Scientist: The target is a DUF4168 domain-containing protein from Hymenobacter, possibly just one domain of it: MKAKSYILLAVFALFSTTSVMAGGPGDSPLATRAKTMTQQIAAKTHLNEGQYLKVKQLNLQMLTAVETLKKQRNMDTEAVDKQMAEIQDHYEWDLAAILWPRQMVAYREAKASMTAVNLR

The starting binder is a nanobody: DVQLVESGGGLVQPGGSLRLSCAASGDVSSINSMGWYRQAPGKQRELVATINNLGATRYADSVKGRFTISRDNAKNTVYLQMNSLRPEDTAVYYCNAYTLSSSGIFKNYWGQGTLVTVSS

Computed backbone of the complex, before any changes:
């Protein structure tokens, strides 16, 4: 249970560090965050063009799901944590199917490093 | 909405084989993954096997090497080939579809279940 909560926090830390104001006119805030998150993953994993497009779509889907969950009223903390853990699990399962194994190792190392940096 | 129709359950001796089928209909384009869970009397529902849209699979440790999940995308149907069946595999097997809507809502859809009994 606690290990899943730390993994969820690590995913949130990645999302938080990708929330830079880089969007131009016409981009939604979620689309901007998805672009930034994809660029950060690409920098660490060296995505090819086909992988980049798939990861960008996946990131937008995942960020949309997170935002939708945050807007649900009348949910307690445990229910939110469970649903966030479910979102993260499906995201990482789909990501592992897009990335080559070595790229997935690089992703996991980057995620762990971001968690250590963001514990402050 | 998604509808799931299961078939293939029954009575089989230890060491035998069964093949479960689950056909999906309705809003099948929203399906992110499909799979099988099982519930034995007095126990919680547990994951057996799942397959995502990219063809990646997951299995419970207790069934690895004995069960194989596959999908026919043209028919929106998943199959569970169960070999080397054991009495502890006795359970109601439920088909599951995990969907993600365009608005970011994740939902689980369940079939009605099919009983598998492994008994001498």

Where do they meet?

Colleague: On a helical surface of the target, which includes Gln61, Thr68 and the stretch from Glu86 to Ile98. The nanobody's residues are numbered sequentially, not by an antibody scheme. Every structure and every effect on binding here is a model's prediction, and none is measured. Each trial is compared with the reference, the best design so far.

Scientist: What does Leu100 to Gln do, in the binder's CDR3?

Colleague: Leu100 rests against the target's Gln61. The variant comes out behind in the prediction, and its placement is too uncertain for contacts to explain why.

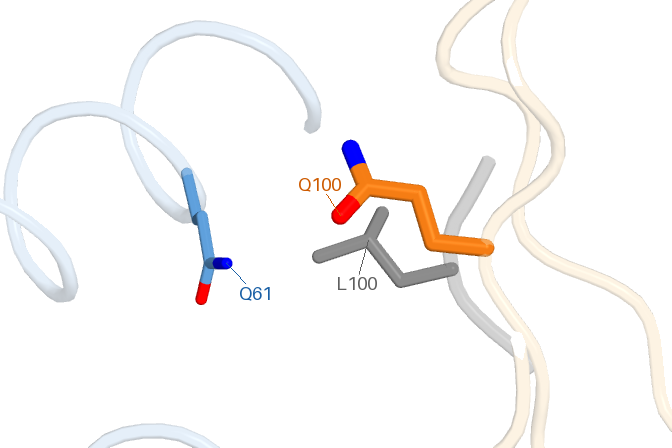
Leu100 to Gln near target Gln61, laid onto the earlier design's pose, with the old side chain gray, the new one orange and the target blue. The close-ups each come from a single predicted structure, whose polar contacts are dashed; a bond that most other predictions lack is treated as absent in the text.

Scientist: And Leu54 to Tyr, in CDR2?

Colleague: Leu54 lies against the target's Ala97 and Ile98. The calculation strongly favors tyrosine, which joins the reference. It keeps that patch and also reaches the target's Asp94, so the broad ring probably covers the surface better.

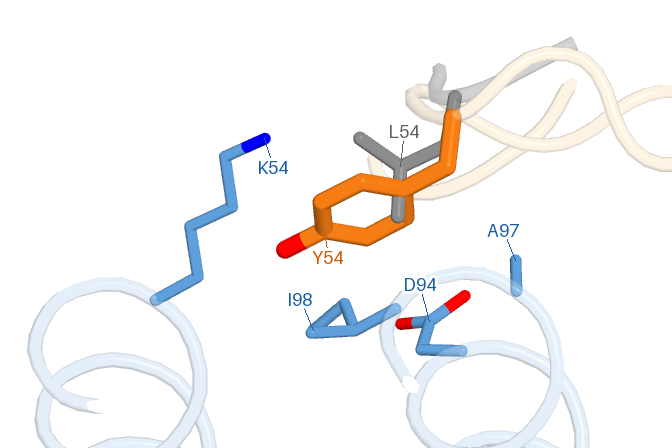
Binder Leu54 to Tyr, with target Lys54, Asp94, Ala97 and Ile98.

Scientist: What about Phe106 to Ile, in CDR3?

Colleague: In the current reference, Phe106 touches the target's Ala65 and Ile87. Isoleucine comes out ahead and is carried forward. It keeps only the Ile87 contact, so the gain may reflect an easier fit for a smaller hydrophobic side chain.

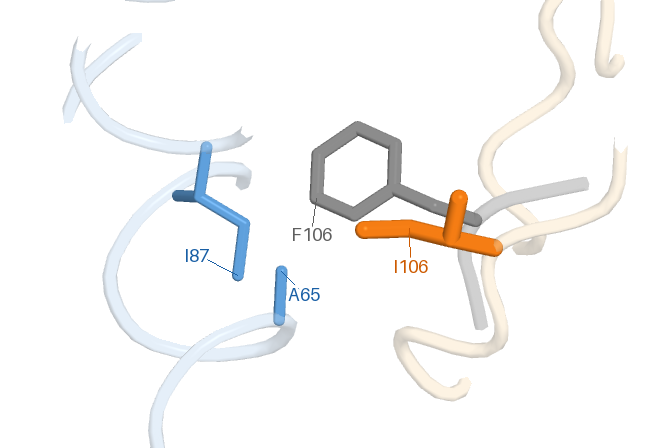
Phe106 to Ile, with target Ala65 and Ile87.

Scientist: How does Ser103 to Ala fare in the same loop?

Colleague: Ser103 hydrogen-bonds to the target's Thr68 through its backbone. The prediction is about level, so serine stays. Alanine makes the same bond, suggesting that the hydroxyl contributes little.

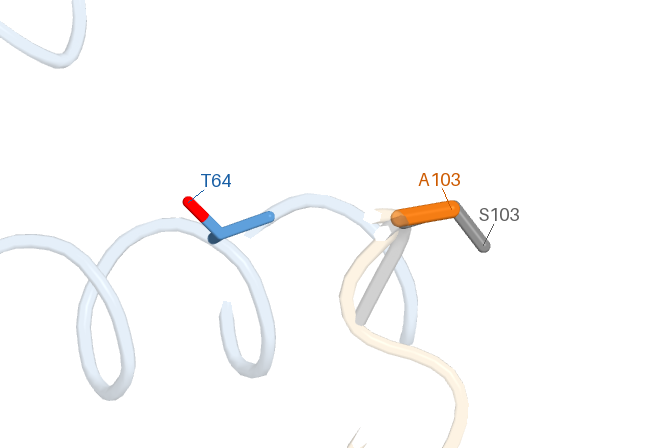
Ser103 to Ala, with target Thr64.

Scientist: Suppose the binder's Tyr54 goes to Lys?

Colleague: The ring covers the target's Asp94, Ala97 and Ile98. Lysine falls far behind in the prediction. It touches the same residues, and hydrogen bonds appear from binder Asn32 to Asp94 and from binder Asn108 to target Glu86. Yet it forms no salt bridge with Asp94, and a flexible, charged chain is probably poor cover for a partly hydrophobic patch.

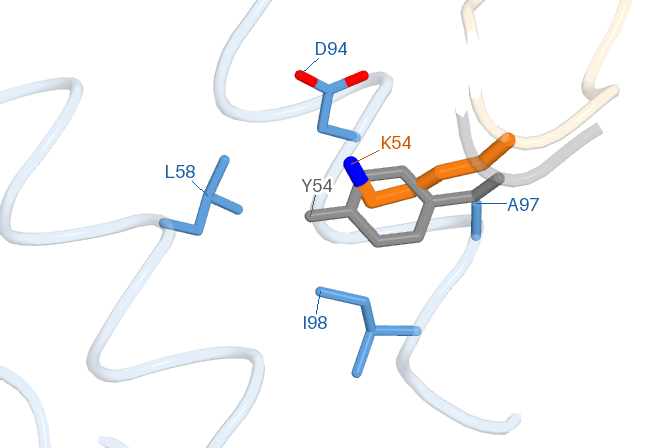
Tyr54 to Lys, with target Leu58, Asp94, Ala97 and Ile98.

Scientist: And Tyr54 to Thr, at that same patch?

Colleague: It is strongly disfavored by the calculation. Threonine only grazes the target's Ala97 and appears too short to cover the rest. Binder Asn108 again bonds to target Glu86, without making up the loss.

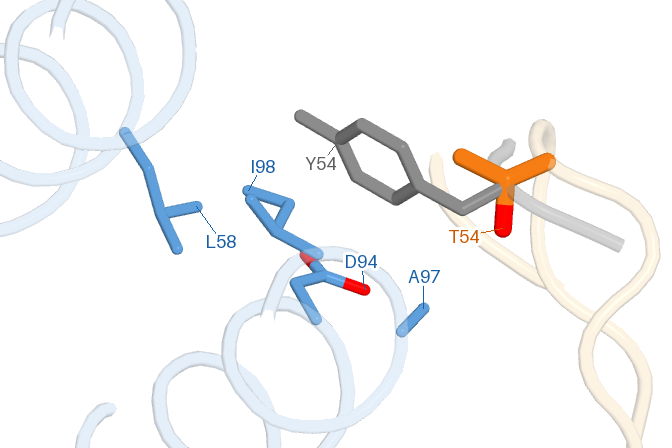
Tyr54 to Thr, with target Leu58, Asp94, Ala97 and Ile98.

Scientist: What happens with Gly104 to Leu, in CDR3?

Colleague: Gly104 skims the target's Thr64, Ala65 and Thr68. The substitution comes out behind. Leucine only brushes the threonines, and binder Ser103 loses its backbone bond to Thr68. A side chain here may shift the loop.

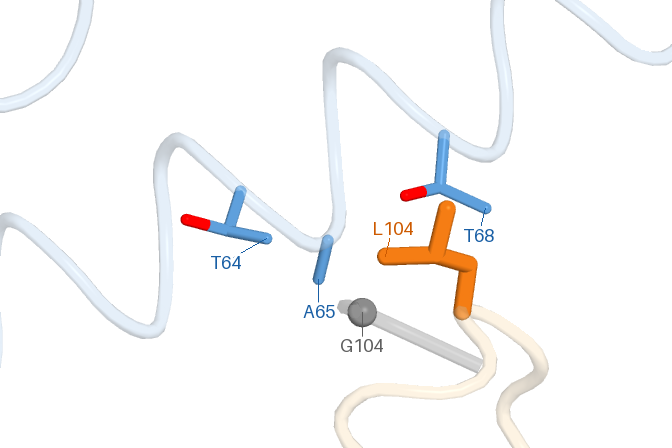
Gly104 to Leu, with target Thr64, Ala65 and Thr68.

Scientist: What does Leu100 to Gln do with Tyr54 and Ile106 in place?

Colleague: Leu100 still leans on the target's Gln61. This time glutamine is favored by the calculation and enters the reference. It keeps that contact and hydrogen-bonds to the backbone of Gln61, which leucine's side chain cannot do. Binder Ile106 also gains target Ala65, and binder Asn108 bonds to target Glu86. Perhaps the earlier substitutions settle the binder enough for a precisely aimed polar contact to pay off.

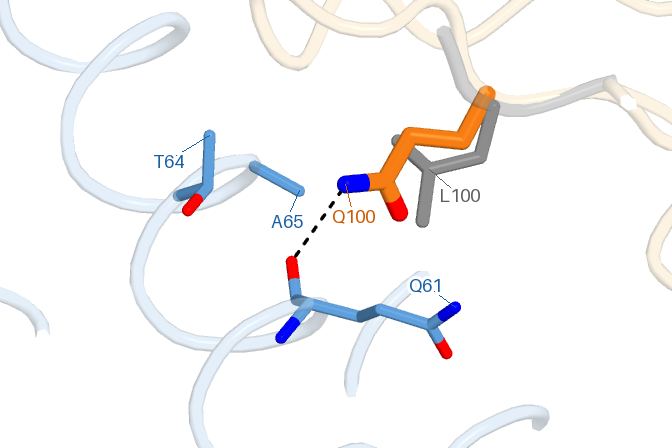
Leu100 to Gln, with target Gln61, Thr64 and Ala65.

Scientist: And Gly104 to Leu on this new reference?

Colleague: Glycine still sits lightly against the target's Thr64, Ala65 and Thr68. Leucine comes out far behind in the prediction. Its backbone bonds to Thr68, and binder Ser33 gains contact and a hydrogen bond with target His90. But binder Ser103 loses its Thr68 bond, while binder Tyr98 and Asn108 both lose target Glu86. The disturbance seems to spread along CDR3.

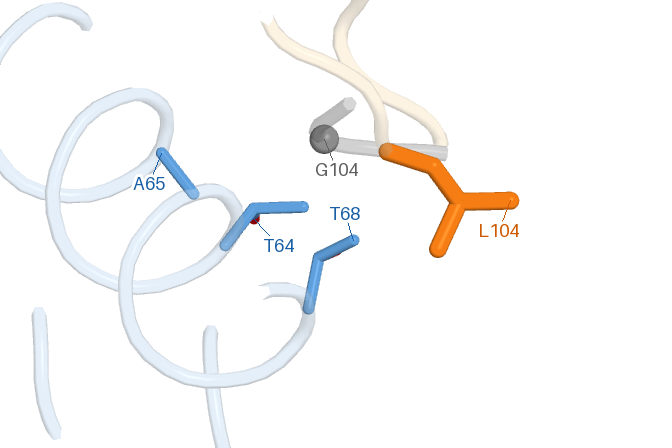
Gly104 to Leu, with target Thr64, Ala65 and Thr68.

Scientist: How about Ile106 to Tyr?

Colleague: Ile106 nestles against the target's Ala65 and Ile87. The calculation strongly disfavors tyrosine. It touches the same residues, so contacts alone don't explain this. A bulky ring with a polar tip may fit this hydrophobic spot poorly.

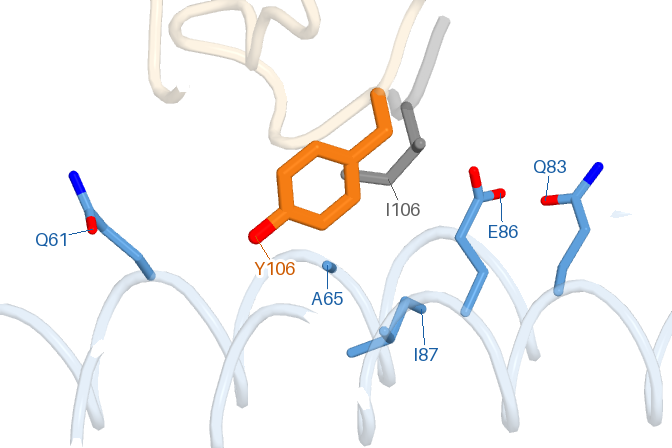
Ile106 to Tyr, with target Gln61, Ala65, Gln83, Glu86 and Ile87.

Scientist: What does Asn52 to Met do in CDR2?

Colleague: Asn52 lies against the target's Trp93 and hydrogen-bonds to its Asp94. The variant lands far behind. Methionine touches target His90 and Asp94, but loses the bond and Trp93. Binder Ser33 and Ala56 also leave Trp93, with Ser33 bonding to His90, and binder Tyr54 trades target Ala97 for the target's own Lys54. The short, polar asparagine probably holds this region in register.

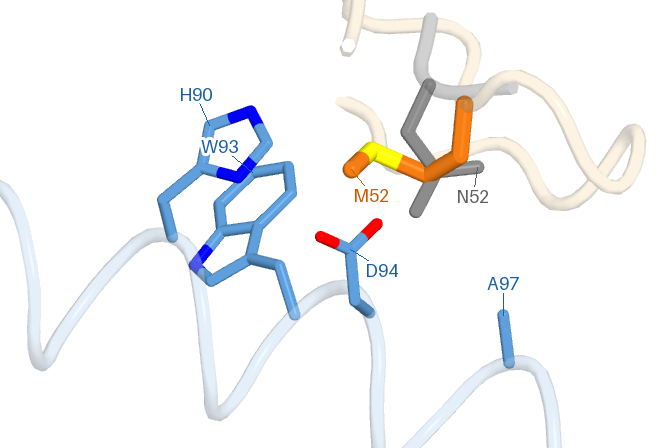
Asn52 to Met, with target His90, Trp93, Asp94 and Ala97.

Scientist: And Tyr98 to Glu, in CDR3?

Colleague: Tyr98 rests on the target's Glu86 and His90. Glutamate is heavily disfavored by the calculation, and the binder cannot be placed reliably. Repulsion from Glu86 is a plausible cause, though only an inference.

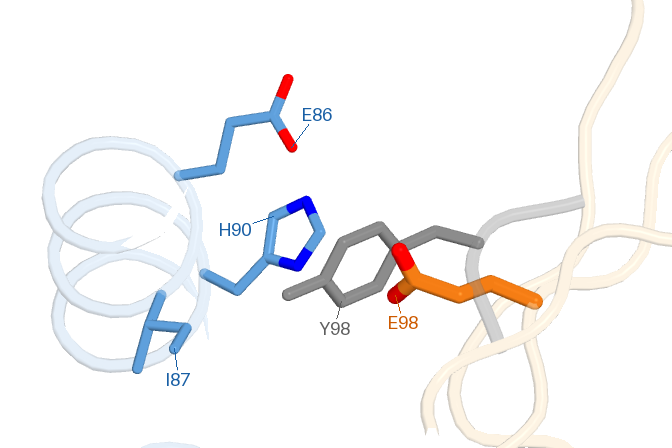
Tyr98 to Glu, with target Glu86, Ile87 and His90.

Scientist: What about Tyr98 to Arg, facing those same residues?

Colleague: It roughly ties in the prediction, so tyrosine stays. Arginine keeps both contacts and forms a salt bridge with target Glu86. Binder Asn32 and Ser33 gain target His90, Ser33 with a hydrogen bond, while binder Asn108 loses its bond to Glu86. The gains and the loss may cancel.

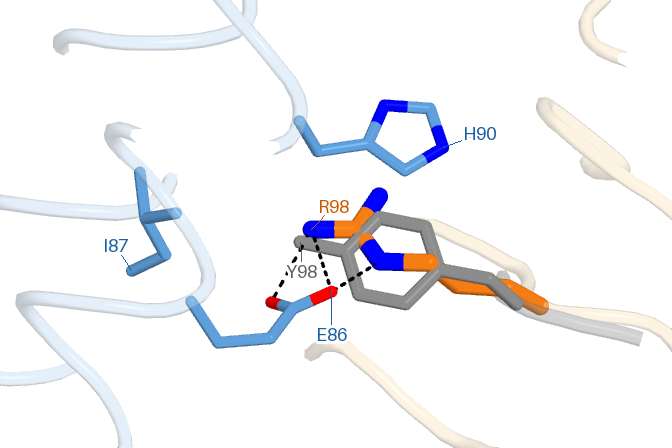
Tyr98 to Arg, with target Glu86, Ile87 and His90.

Scientist: Does Ile51 to Leu, in CDR2, matter?

Colleague: Ile51 makes only glancing contact with the target's Trp93. The prediction hardly moves, and isoleucine stays. Leucine is just as peripheral, which probably explains it.

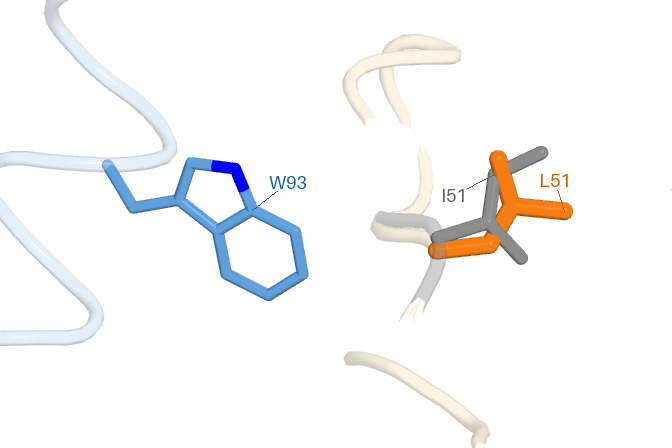
Ile51 to Leu, with target Trp93.

Scientist: How does Gly104 to Arg fare?

Colleague: Starting from glycine's light contact with the target's Thr64, Ala65 and Thr68, it comes out far behind. Arginine merely brushes Thr68. As with leucine, binder Ser33 gains target His90, but Ser103 loses Thr68, and Tyr98 and Asn108 lose target Glu86. Such different side chains causing the same losses suggests that the loop needs glycine's small size or backbone freedom.

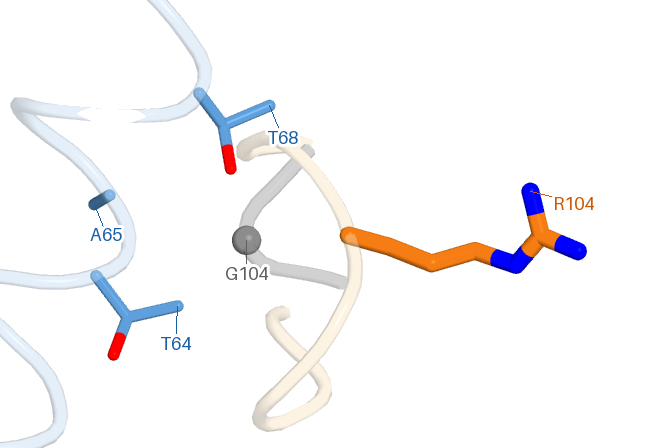
Gly104 to Arg, with target Thr64, Ala65 and Thr68.

Scientist: And Tyr54 to Phe?

Colleague: Tyrosine spans the target's Asp94, Ala97 and Ile98. The calculation puts the two about even, and tyrosine remains. Phenylalanine covers the same residues, so the ring seems to matter and the hydroxyl very little.

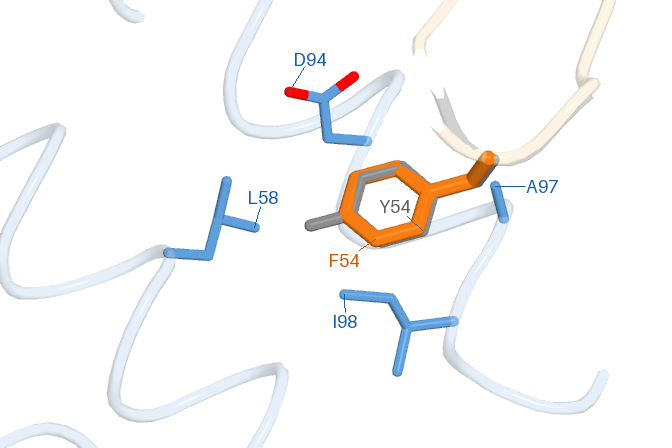
Tyr54 to Phe, with target Leu58, Asp94, Ala97 and Ile98.

Scientist: What does Ile106 to Phe do now?

Colleague: Isoleucine contacts the target's Ala65 and Ile87. Restoring phenylalanine comes out behind, although it keeps both and binder Ile105 gains target Thr68. Together with the tyrosine result, that suggests a compact aliphatic shape fits here better than a ring.

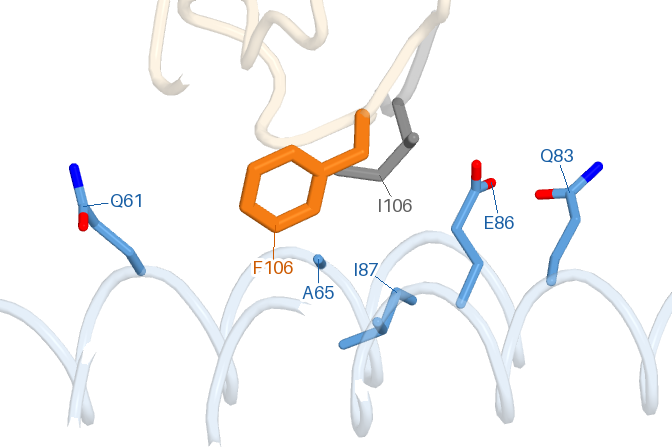
Ile106 to Phe, with target Gln61, Ala65, Gln83, Glu86 and Ile87.

Scientist: And Thr57 to Ile, in CDR2?

Colleague: Thr57 sits at the fringe of the target's Trp93. The prediction is essentially unchanged, so threonine stays. Isoleucine also only grazes Trp93, and its extra hydrophobic surface apparently goes unused.

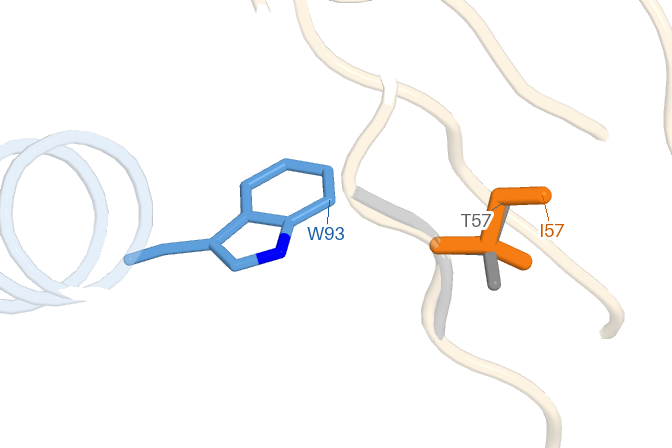
Thr57 to Ile, with target Trp93.

Scientist: Which design is best overall?

Colleague: The one carrying Leu54 to Tyr, Phe106 to Ile and Leu100 to Gln. It comes out far ahead of the start in the prediction, with a confidently modelled interface: DVQLVESGGGLVQPGGSLRLSCAASGDVSSINSMGWYRQAPGKQRELVATINNYGATRYADSVKGRFTISRDNAKNTVYLQMNSLRPEDTAVYYCNAYTQSSSGIIKNYWGQGTLVTVSS

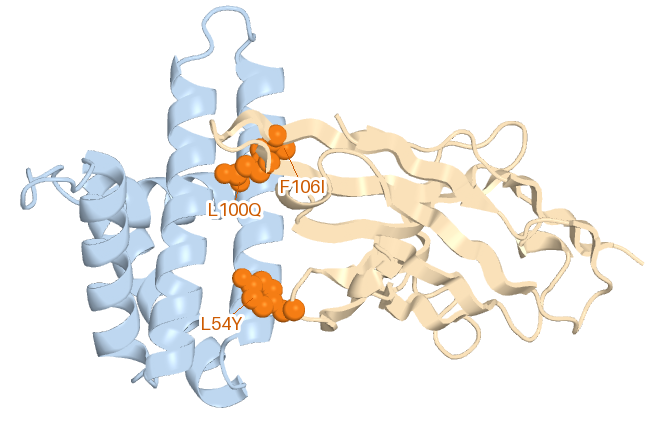
The final complex, with the target pale blue, the binder pale orange and the side chains that differ from the start as orange spheres.

Scientist: So what does this target want from a binder?

Colleague: The predictions favor a binder gathered around the target's Trp93, using Ser33, Thr50, Asn52, Ala56 and Arg58. Asn52 also bonds to target Asp94, and Arg58 forms a salt bridge with target Asp89. Of that group, only Asn52 is tested by substitution. Nearby, they favor an aromatic ring at binder position 54, over target Ala97 and Ile98.

In CDR3, they favor tyrosine or arginine at 98, facing target Glu86 and His90, and isoleucine at 106, against target Ala65 and Ile87. Glutamine at 100 suits the target's Gln61, but only with Tyr54 and Ile106 present. Gly104 appears to preserve the bonds from binder Ser103 to target Thr68 and from binder Asn108 to target Glu86. Binder positions 51, 57 and 103 tolerate the modest changes tried.

The predictions disfavor lysine or threonine at 54, methionine at 52, glutamate at 98, bulky side chains at 104 and aromatic rings at 106.